# Minibinder replacements against UniProt Q56419

Target sequence: MEGRTLEEVQEEVFKRHGVLVPKKELEDLAKALEEAGLLLTEKVEARLKEEEEKLKRERPMRLAGLSYPEGEREARAFLEAFRASYPGEGEEARVLLMPHLEPSRVPEVYGAALAALEKTPPPERIYLVGVAHRPLKEKAAALPVPFQTPFGPALPDLPALQALDALLPFELFNTPLAFREEHSLELPLFFLKGRFPEARVLPLLVARRSPELGEALKVVLRDFPGLLVLAVDLSHVGPRFGDTPLTRTLAEEARRRDLGFLERLAEGEPEAALAFLGANPTRIDGVEVVASLLPLLRERKGKVLAHRLDLEAPTLSAVGAGTLVL

Starting minibinder, 104 residues: SPIEEAKRLIEEAIRLAQEGREEELLEKLKEAIKILIENGASPEEVAEIAFRLAMEFVRRGAPPELILRLIKEVGRAAEEAGASRETAWRIAIEAYERIREEVG

Here is the predicted structure of the unmutated complex.
């Protein structure tokens, strides 16, 4: 009905059903629908305002009982099972790249992250940088509140967050509702909080490339040292993502692309890693995060600990996930 | 002169800081920055003023939160007064770095 006159609607109904609906009745229906939509809009706006006010105090768990256990004892056992799925040893990380894909889909990739954390001295704070799946008012955002976990609240590092905000040309605390259901923070945070229960957190989202964020973070990390975590997934291929059905050849290409990207990051060459993706960098979930944080990735050498291209047979699609330490 | 008026506003901002009147202090600072930018002040000159105010707050034991808010508001005020976004950003970073050098 949008974009059509009532006369056009009347003609279509007559053409399809042989019934001429008087124009007055169509006008009454359109007015009633408009009034109902306005009332629904007001109710939705009021509820969203209430949710926003709640998010100014804390961010509750949204995935407990779905992606990880709700109870602390069970959550601890869950962590140990994930660690056991990766038979290797980790390496100390100053920067950790890890996925935010559903943990049960890539257990050894999360296990590799846990192995790296075992080798990493407990940080005072964690800079957790995820991918915004909802629009932000700016290129990036933070939410300076406790994030609930089965291991207790992950407390915000307010001084570091305030310093970061002061060094940006936009308001850092700009879109609380974008954090409400953001799994790219919640899923990695479960693992990070389980291993570093005393660390404070800077929960950050990137929506679009922000060189300003990378430059500001370089200064803040110097003055407020901590662990930098890039919570990003890799290749997205197949019909679920608007591509042709996944074949063995296309899967091998996606795996090579993921590993080539990670290996160039591991050489301290983040610009080369982005250039390697060629003309289609948007096929990797976390490209905007890496492109924003170049000053923190340059000349920092490390190692790829794990990779999986997670195959979705029913959809003929796949998502890549990896663990990189720098 | 416009520069003498900016100096007077800055001195008033310092006095308001002593009285704990943060919102009024920021209003005076915004006004002073506008005058300076409109009369050709460089980013370095504006950052110097932010640094001087921040050091006065440090000497008086002001909490770090106020100092960081001052830095943010200086950058915002410069942009509102017509400085480019890049210039306003550079002002904030320079002020922050100078304060860190003095305080450690």
């Amino acid at each position: 009905m949008e974009g059509r006159t009532l006369e056009e609607v009347q003609e279509e109904v007559f053409k399809r059903h042989g019934v001429l609906v008087p124009k007055k009745e169509l006008e009454d229906l359109a007015k009633a629908l408009e009034e109902a939509g306005l009332l629904l809009t007001e109710k939705v706006e009021a509820r969203l305002k209430e949710e926003e006010e709640k998010l100014k105090r804390e961010r509750p768990m949204r995935l407990a009982g779905l992606s990880y256990p709700e109870g602390e004892r069970e959550a601890r056992a869950f962590l140990e099972a994930f660690r056991a799925s990766y038979p290797g040893e980790g390496e100390e990380a100053r920067v950790l790249l890890m996925p935010h894909l559903e943990p049960s889909r890539v257990p050894e990739v999360y296990g590799a992250a846990l192995a790296a954390l075992e080798k990493t001295p407990p940080p005072e704070r964690i800079y957790l940088v995820g991918v915004a799946h909802r629009p932000l008012k700016e290129k990036a955002a933070a939410l300076p509140v406790p994030f609930q976990t089965p291991f207790g609240p992950a407390l915000p590092d307010l001084p570091a967050l305030q310093a970061l905000d002061a060094l940006l040309p936009f308001e850092l605390f700009n879109t609380p509702l974008a954090f409400r259901e953001e799994h790219s923070l919640e899923l990695p945070l479960f693992f990070l909080k389980g291993r570093f229960p005393e660390a404070r957190v800077l929960p950050l989202l990137v929506a679009r490339r922000s060189p300003e964020l990378g430059e500001a973070l370089k200064v803040v990390l110097r003055d407020f040292p901590g662990l930098l975590v890039l919570a990003v997934d890799l290749s997205h291929v197949g019909p679920r993502f608007g591509d042709t059905p996944l074949t063995r050849t296309l899967a091998e290409e996606a795996r090579r692309r993921d590993l080539g990207f990670l290996e160039r990051l591991a050489e301290g060459e983040p610009e080369a890693a982005l250039a390697f993706l060629g003309a289609n960098p948007t096929r990797i979930d976390g490209v905007e995060v890496v492109a924003s944080l170049l000053p923190l990735l340059r000349e920092r050498k490390g190692k790829v600990l794990a990779h999986r291209l997670d195959l979705e047979a029913p959809t003929l699609s796949a998502v890549g996930a990896g663990t990189l330490v720098l | 002169s416009p520069i003498e008026e900016a100096k007077r506003l800055i001195e008033e901002a310092i006095r308001l800081a002593q009285e704990g009147r943060e919102e009024e202090l920021l209003e005076k600072l915004k006004e002073a920055i506008k005058i300076l930018i409109e009369n050709g002040a460089s980013p370095e000159e504006v950052a110097e003023i932010a640094f001087r105010l921040a050091m006065e707050f440090v000497r008086r034991g002001a909490p770090p939160e106020l100092i960081l808010r001052l830095i943010k508001e200086v950058g915002r005020a410069a942009e509102e007064a017509g400085a480019s976004r890049e210039t306003a950003w550079r002002i904030a970073i320079e002020a922050y770095e100078r304060i860190r050098e003095e305080v450690g």

The site on the target, Q56419, spans two helical stretches, Pro159 to Leu167 and Glu212 to Asp223, and the loop from Leu168 to Glu171. Ala166, Leu167, Pro169 and Val219 offer nonpolar surface among mostly acidic side chains.

The binder meets it with helices 4 and 5. On helix 4, Lys72 hydrogen-bonds to the target backbone and forms a salt bridge with Asp165. On helix 5, Tyr96 lies against target Leu167 and Val219. Throughout, residues numbered up to 104 are the binder's, and higher numbers are the target's.

Each trial is compared with the parent sequence, the best design up to that point. All structures and changes in binding are computed, and none has been checked by experiment.

## Trial 1: Tyr89, Lys92 and His100

With tryptophan 89 to tyrosine, alanine 92 to lysine and arginine 100 to histidine, all on helix 5, predicted binding is far weaker. Tyr89 stays against target Pro169 and Glu212 but lacks tryptophan's hydrogen bond to the Leu167 backbone. His100 trades a salt bridge with target Asp223 for a hydrogen bond.

Where Ala92 only grazed the target, Lys92 bonds to the backbone of Ala166 and Leu168. Meanwhile Lys72 loses its backbone bonds to Asp165 and Leu168 and pairs with Glu171. The lysines may be competing, although no single replacement can be blamed.

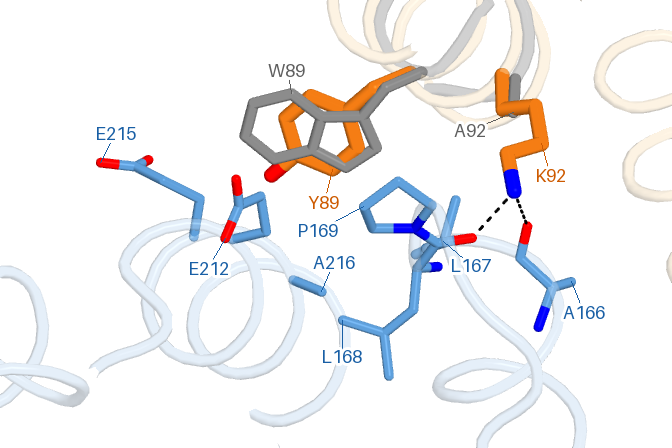
Tryptophan 89 to tyrosine and alanine 92 to lysine, old side chains gray and new ones orange, with target residues including Ala166, Leu167 and Pro169 in blue. Throughout, dashed lines are the polar contacts of just the one model drawn; the discussion ignores those that don't recur across predictions.

## Trial 2: Leu79, His93, Trp97 and His100

Glutamate 79 to leucine, isoleucine 93 to histidine, glutamate 97 to tryptophan and arginine 100 to histidine together rank far worse. In the parent sequence, Glu79 on helix 4 and Ile93 on helix 5 only brush the target, while Glu97 and Arg100 form salt bridges with Arg222 and Asp223. Removing those charge pairs may contribute, but the variant cannot be placed reliably, so its contacts are unknown.

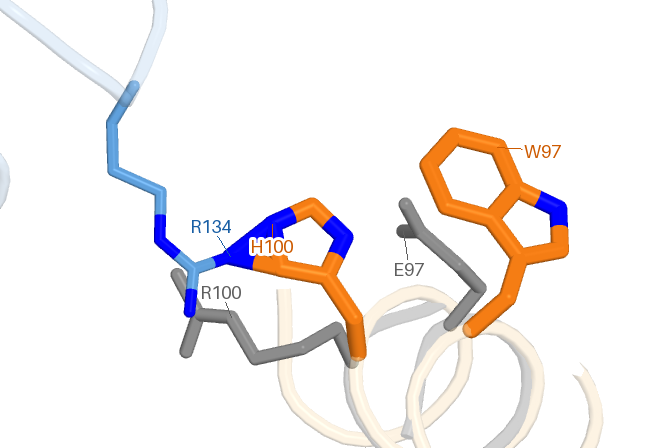
Arginine 100 to histidine and glutamate 97 to tryptophan, with the old binder overlaid on the new pose and target Arg134 drawn.

## Trial 3: Tyr68, Ala75, Val88 and Gln89

With leucine 68 to tyrosine, glycine 75 to alanine, alanine 88 to valine and tryptophan 89 to glutamine, predicted binding is far stronger. All four replacements enter the parent sequence.

Gln89 keeps the hydrogen bond to the backbone of target Leu167 and adds one to that of Glu212. Its amide can donate to separate carbonyls, which may let it link the two helical stretches. Val88 reaches target Pro169, where alanine had no lasting contact, and Ala92 settles against Leu167. On helix 4, Tyr68 touches target Gln162 and Ala163 but gives up Ala166, while Ala75, like glycine, has no steady partner. The contacts point to helix 5, though this trial cannot apportion the gain.

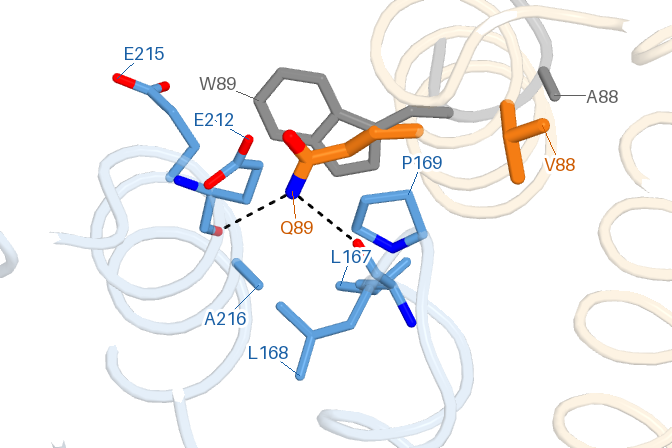
Tryptophan 89 to glutamine and alanine 88 to valine, with target Leu167, Pro169 and Glu212.

## Trial 4: Ala56 and Leu68

Glutamate 56 to alanine with tyrosine 68 to leucine comes out slightly behind in the prediction. Leu68 regains target Ala166 and keeps Gln162 and Ala163. Position 56, on helix 3, has no stable target contact in either form. The contacts do not explain the small loss.

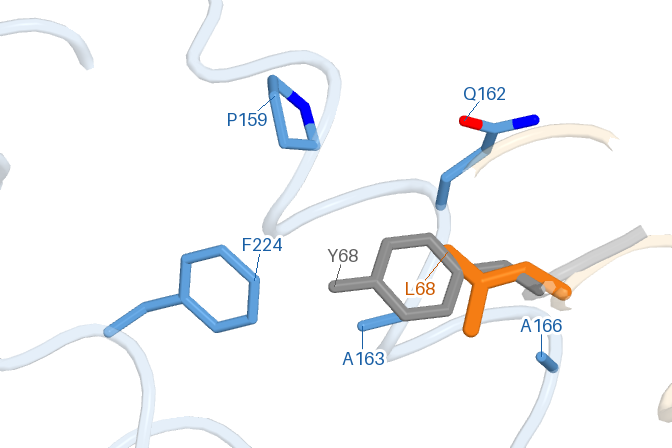
Tyrosine 68 to leucine, with target Gln162, Ala163 and Ala166.

## Trial 5: Leu68 and Asp84

Tyrosine 68 to leucine with serine 84 to aspartate ranks about level with the parent sequence and is not kept. Loop position 84 engages the target neither before nor after. Leu68 again reaches target Ala166, Glu65 gains a backbone hydrogen bond with Gln162, and Ile93 meets Glu215. Added contacts need not mean stronger predicted binding.

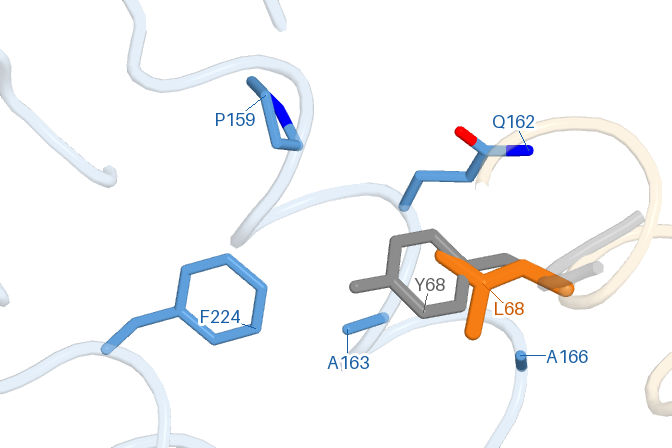
Tyrosine 68 to leucine beside target Gln162, Ala163 and Ala166.

## Trial 6: Arg65 and Leu68

Glutamate 65 to arginine and tyrosine 68 to leucine leave predicted affinity essentially unchanged, and neither is carried forward. On helix 4, Glu65 rests against target Gln162, whereas Arg65 makes a backbone hydrogen bond with it. Neither forms a salt bridge to the target, which may be why the charge reversal is tolerated. Leu68 recovers its contact with Ala166.

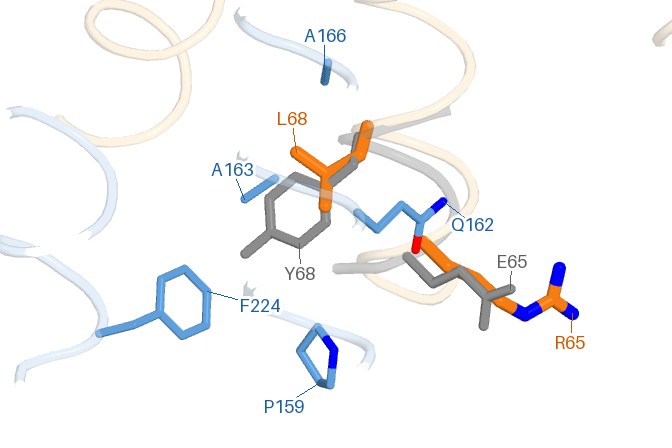
Tyrosine 68 to leucine and glutamate 65 to arginine, with target Gln162, Ala163 and Ala166.

## Trial 7: Asn76

After arginine 76 to asparagine, on helix 4, the modelled interaction is about as strong as before. The shorter, neutral side chain loses the salt bridge to target Glu171 and scarcely reaches it. Elsewhere, Arg100 is no longer close to the like-charged target Arg222. The bridge may be worth little, or reduced repulsion may offset its loss. The parent sequence keeps Arg76.

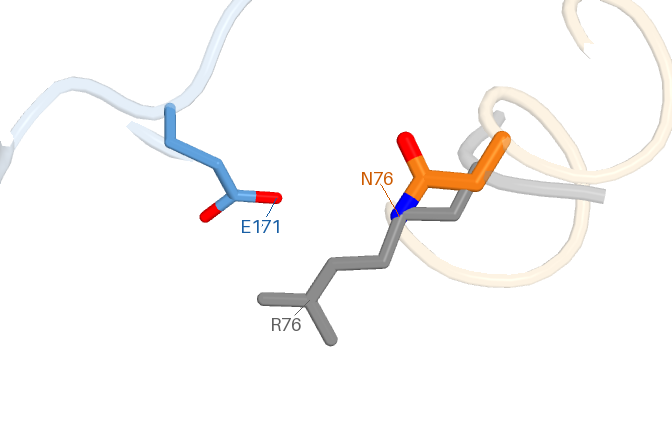
Arginine 76 to asparagine, with target Glu171.

## Trial 8: Lys79

After glutamate 79 to lysine, predicted affinity increases slightly, and the replacement joins the parent sequence. Glu79 only skims target Pro169, and Lys79 touches Pro169 and Phe170 just as lightly. A positive charge may suit this acidic region, but no salt bridge appears to support that reading.

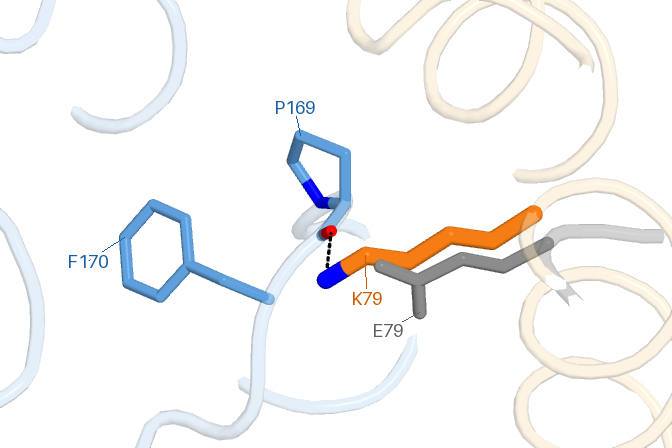
Glutamate 79 to lysine, with target Pro169 and Phe170.

## Trial 9: Leu68, Glu79 and Leu89

Tyrosine 68 to leucine, lysine 79 to glutamate and glutamine 89 to leucine put the design far behind in the prediction. No trustworthy bound arrangement emerges to compare with the parent sequence, where Tyr68 now also touches target Pro159. Leucine's side chain cannot make the hydrogen bonds that Gln89 forms with target Leu167 and Glu212. Since changes at 68 and 79 have had little effect, position 89 is the likeliest cause.

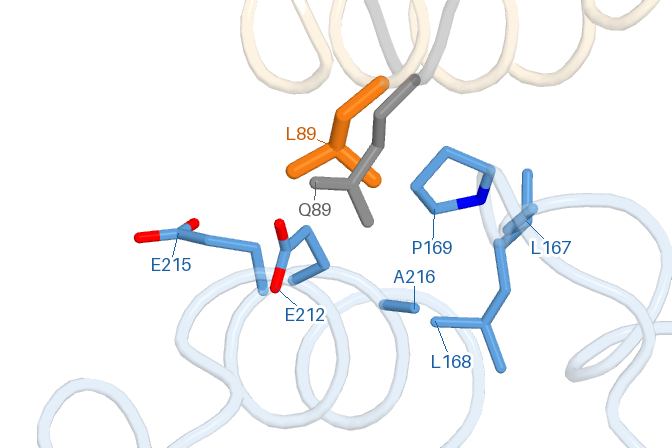
Glutamine 89 to leucine, with target Leu167, Pro169 and Glu212.

## Trial 10: Leu68, Glu79 and Trp89

With tyrosine 68 to leucine, lysine 79 to glutamate and glutamine 89 to tryptophan, the modelled interaction gets much weaker. Leu68 lacks the contact with target Pro159, and Glu79 no longer brushes Phe170. Trp89 lies against target Pro169 and Glu215 without glutamine's backbone hydrogen bonds. Ala75 and Val88 are still present, which suggests that they are not enough and that the compact amide of Gln89 supplies much of the gain in trial 3.

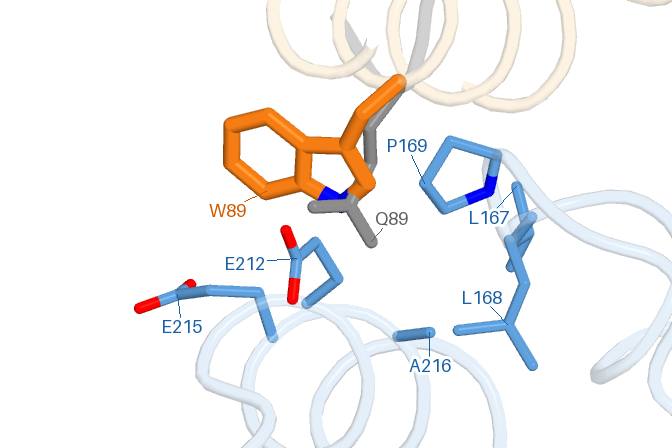
Glutamine 89 to tryptophan, with target Leu167, Pro169, Glu212 and Glu215.

## Trial 11: Leu68 and Gly75

Tyrosine 68 to leucine with alanine 75 to glycine ranks about the same, so the parent sequence stands. Leu68 exchanges target Pro159 for Ala166, Glu65 gains a backbone hydrogen bond with Gln162, and Arg85 meets Phe170. Position 75 has no lasting target contact either way, so its methyl group appears dispensable.

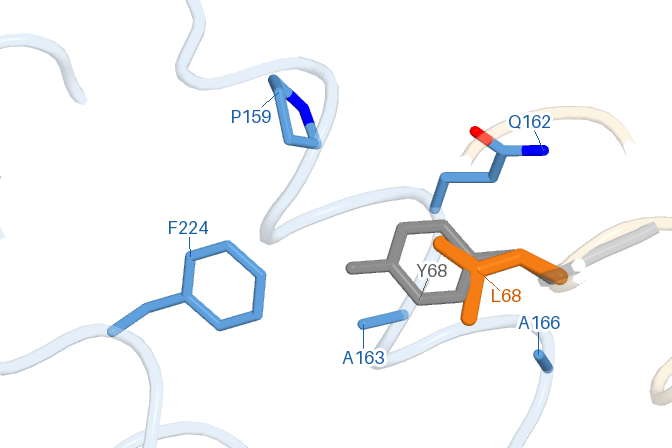
Tyrosine 68 to leucine, with target Pro159, Gln162, Ala163 and Ala166.

## Trial 12: Leu22, Arg30, Ile46, Gly75 and Glu79

Glutamate 22 to leucine, lysine 30 to arginine, valine 46 to isoleucine, alanine 75 to glycine and lysine 79 to glutamate together come out slightly ahead in the prediction. All are carried forward. Positions 22 and 30 on helix 2, 46 on helix 3 and 75 on helix 4 have no persistent target contact before or after. Glu79 still grazes target Pro169 but loses lysine's light touch on Phe170. These contacts do not account for the gain, which may arise within the binder's fold.

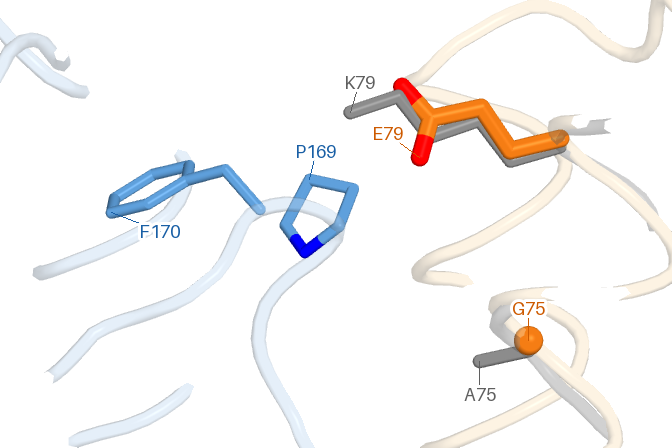
Lysine 79 to glutamate and alanine 75 to glycine, with target Pro169 and Phe170.

## Trial 13: Trp100

With arginine 100 to tryptophan, predicted affinity decreases slightly. Arg100 forms a salt bridge with target Asp223 while lying against the like-charged Arg222. Trp100 still touches Asp223 but loses both the bridge and the Arg222 contact, and Tyr68 picks up Pro159. Arginine's attraction to Asp223 plausibly outweighs the nearby repulsion.

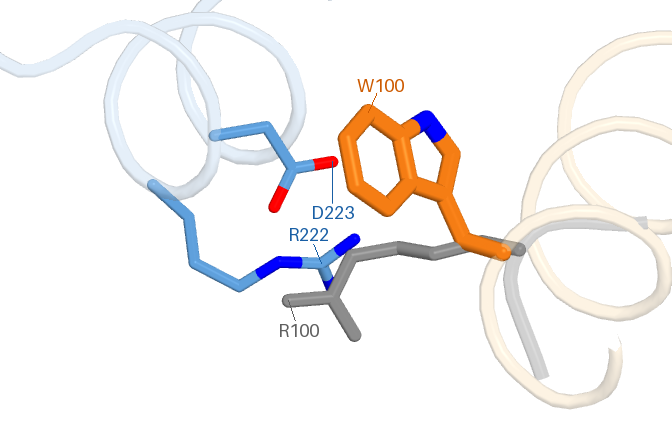
Arginine 100 to tryptophan, with target Arg222 and Asp223.

## Trial 14: Leu68 and Ala80

Tyrosine 68 to leucine and glutamate 80 to alanine make no appreciable difference to predicted binding and are not kept. Either side chain at 68 rests on target Gln162 and Ala163, and position 80, on helix 4, has no steady partner in either form. The backbone hydrogen bond between Glu65 and target Gln162 returns without evident benefit.

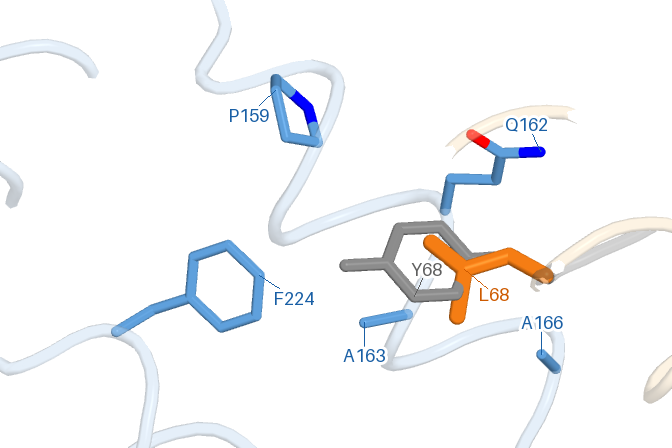
Tyrosine 68 to leucine near target Gln162 and Ala163.

## The final design

The best design comes from trial 12. It ranks far better than the start, and its interface is predicted with confidence. It carries glutamate 22 to leucine, lysine 30 to arginine, valine 46 to isoleucine, leucine 68 to tyrosine, alanine 88 to valine and tryptophan 89 to glutamine.

Final sequence: SPIEEAKRLIEEAIRLAQEGRLEELLEKLREAIKILIENGASPEEIAEIAFRLAMEFVRRGAPPELIYRLIKEVGRAAEEAGASRETVQRIAIEAYERIREEVG

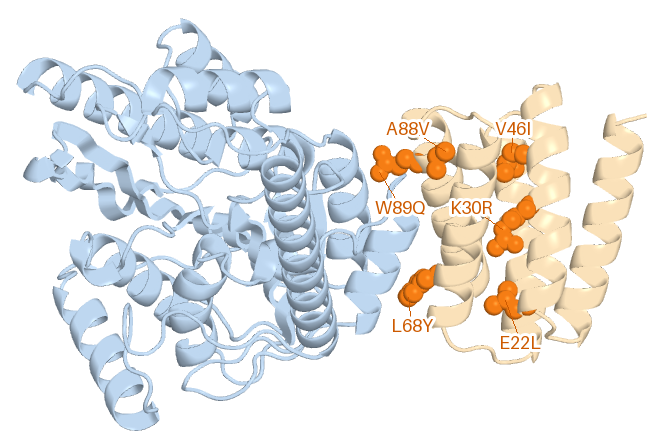
The final complex, with the target pale blue, the binder pale orange and side chains that differ from the start as orange spheres.

## What this target wants from a binder

The predictions most clearly favor glutamine at 89, hydrogen-bonded to the backbone of target Leu167 and Glu212. Designs with tryptophan, tyrosine or leucine there rank far worse, although the position is never changed alone.

The favored model covers the nearby nonpolar surface with aliphatic side chains: Ile71 on target Ala166, Val88 on Pro169, and Ala92 and Ile93 on Leu167. Lys72 bonds to the backbone of target Asp165, Leu168 and Phe170, while aromatic Tyr96 covers Leu167 and Val219 and hydrogen-bonds to Asp223. Binder Lys72, Arg76, Arg85, Glu97 and Arg100 pair with target Asp165, Glu171, Glu138, Arg222 and Asp223, respectively. Most of these roles rest on modelled contacts alone. Single replacements suggest that Arg100 helps slightly and Arg76 is replaceable.

Position 68 accepts leucine or tyrosine, and 75 accepts glycine or alanine. The predictions disfavor combinations that remove the amide at 89, introduce a lysine at 92 that shares Lys72's backbone partner, or strip the charges from both 97 and 100.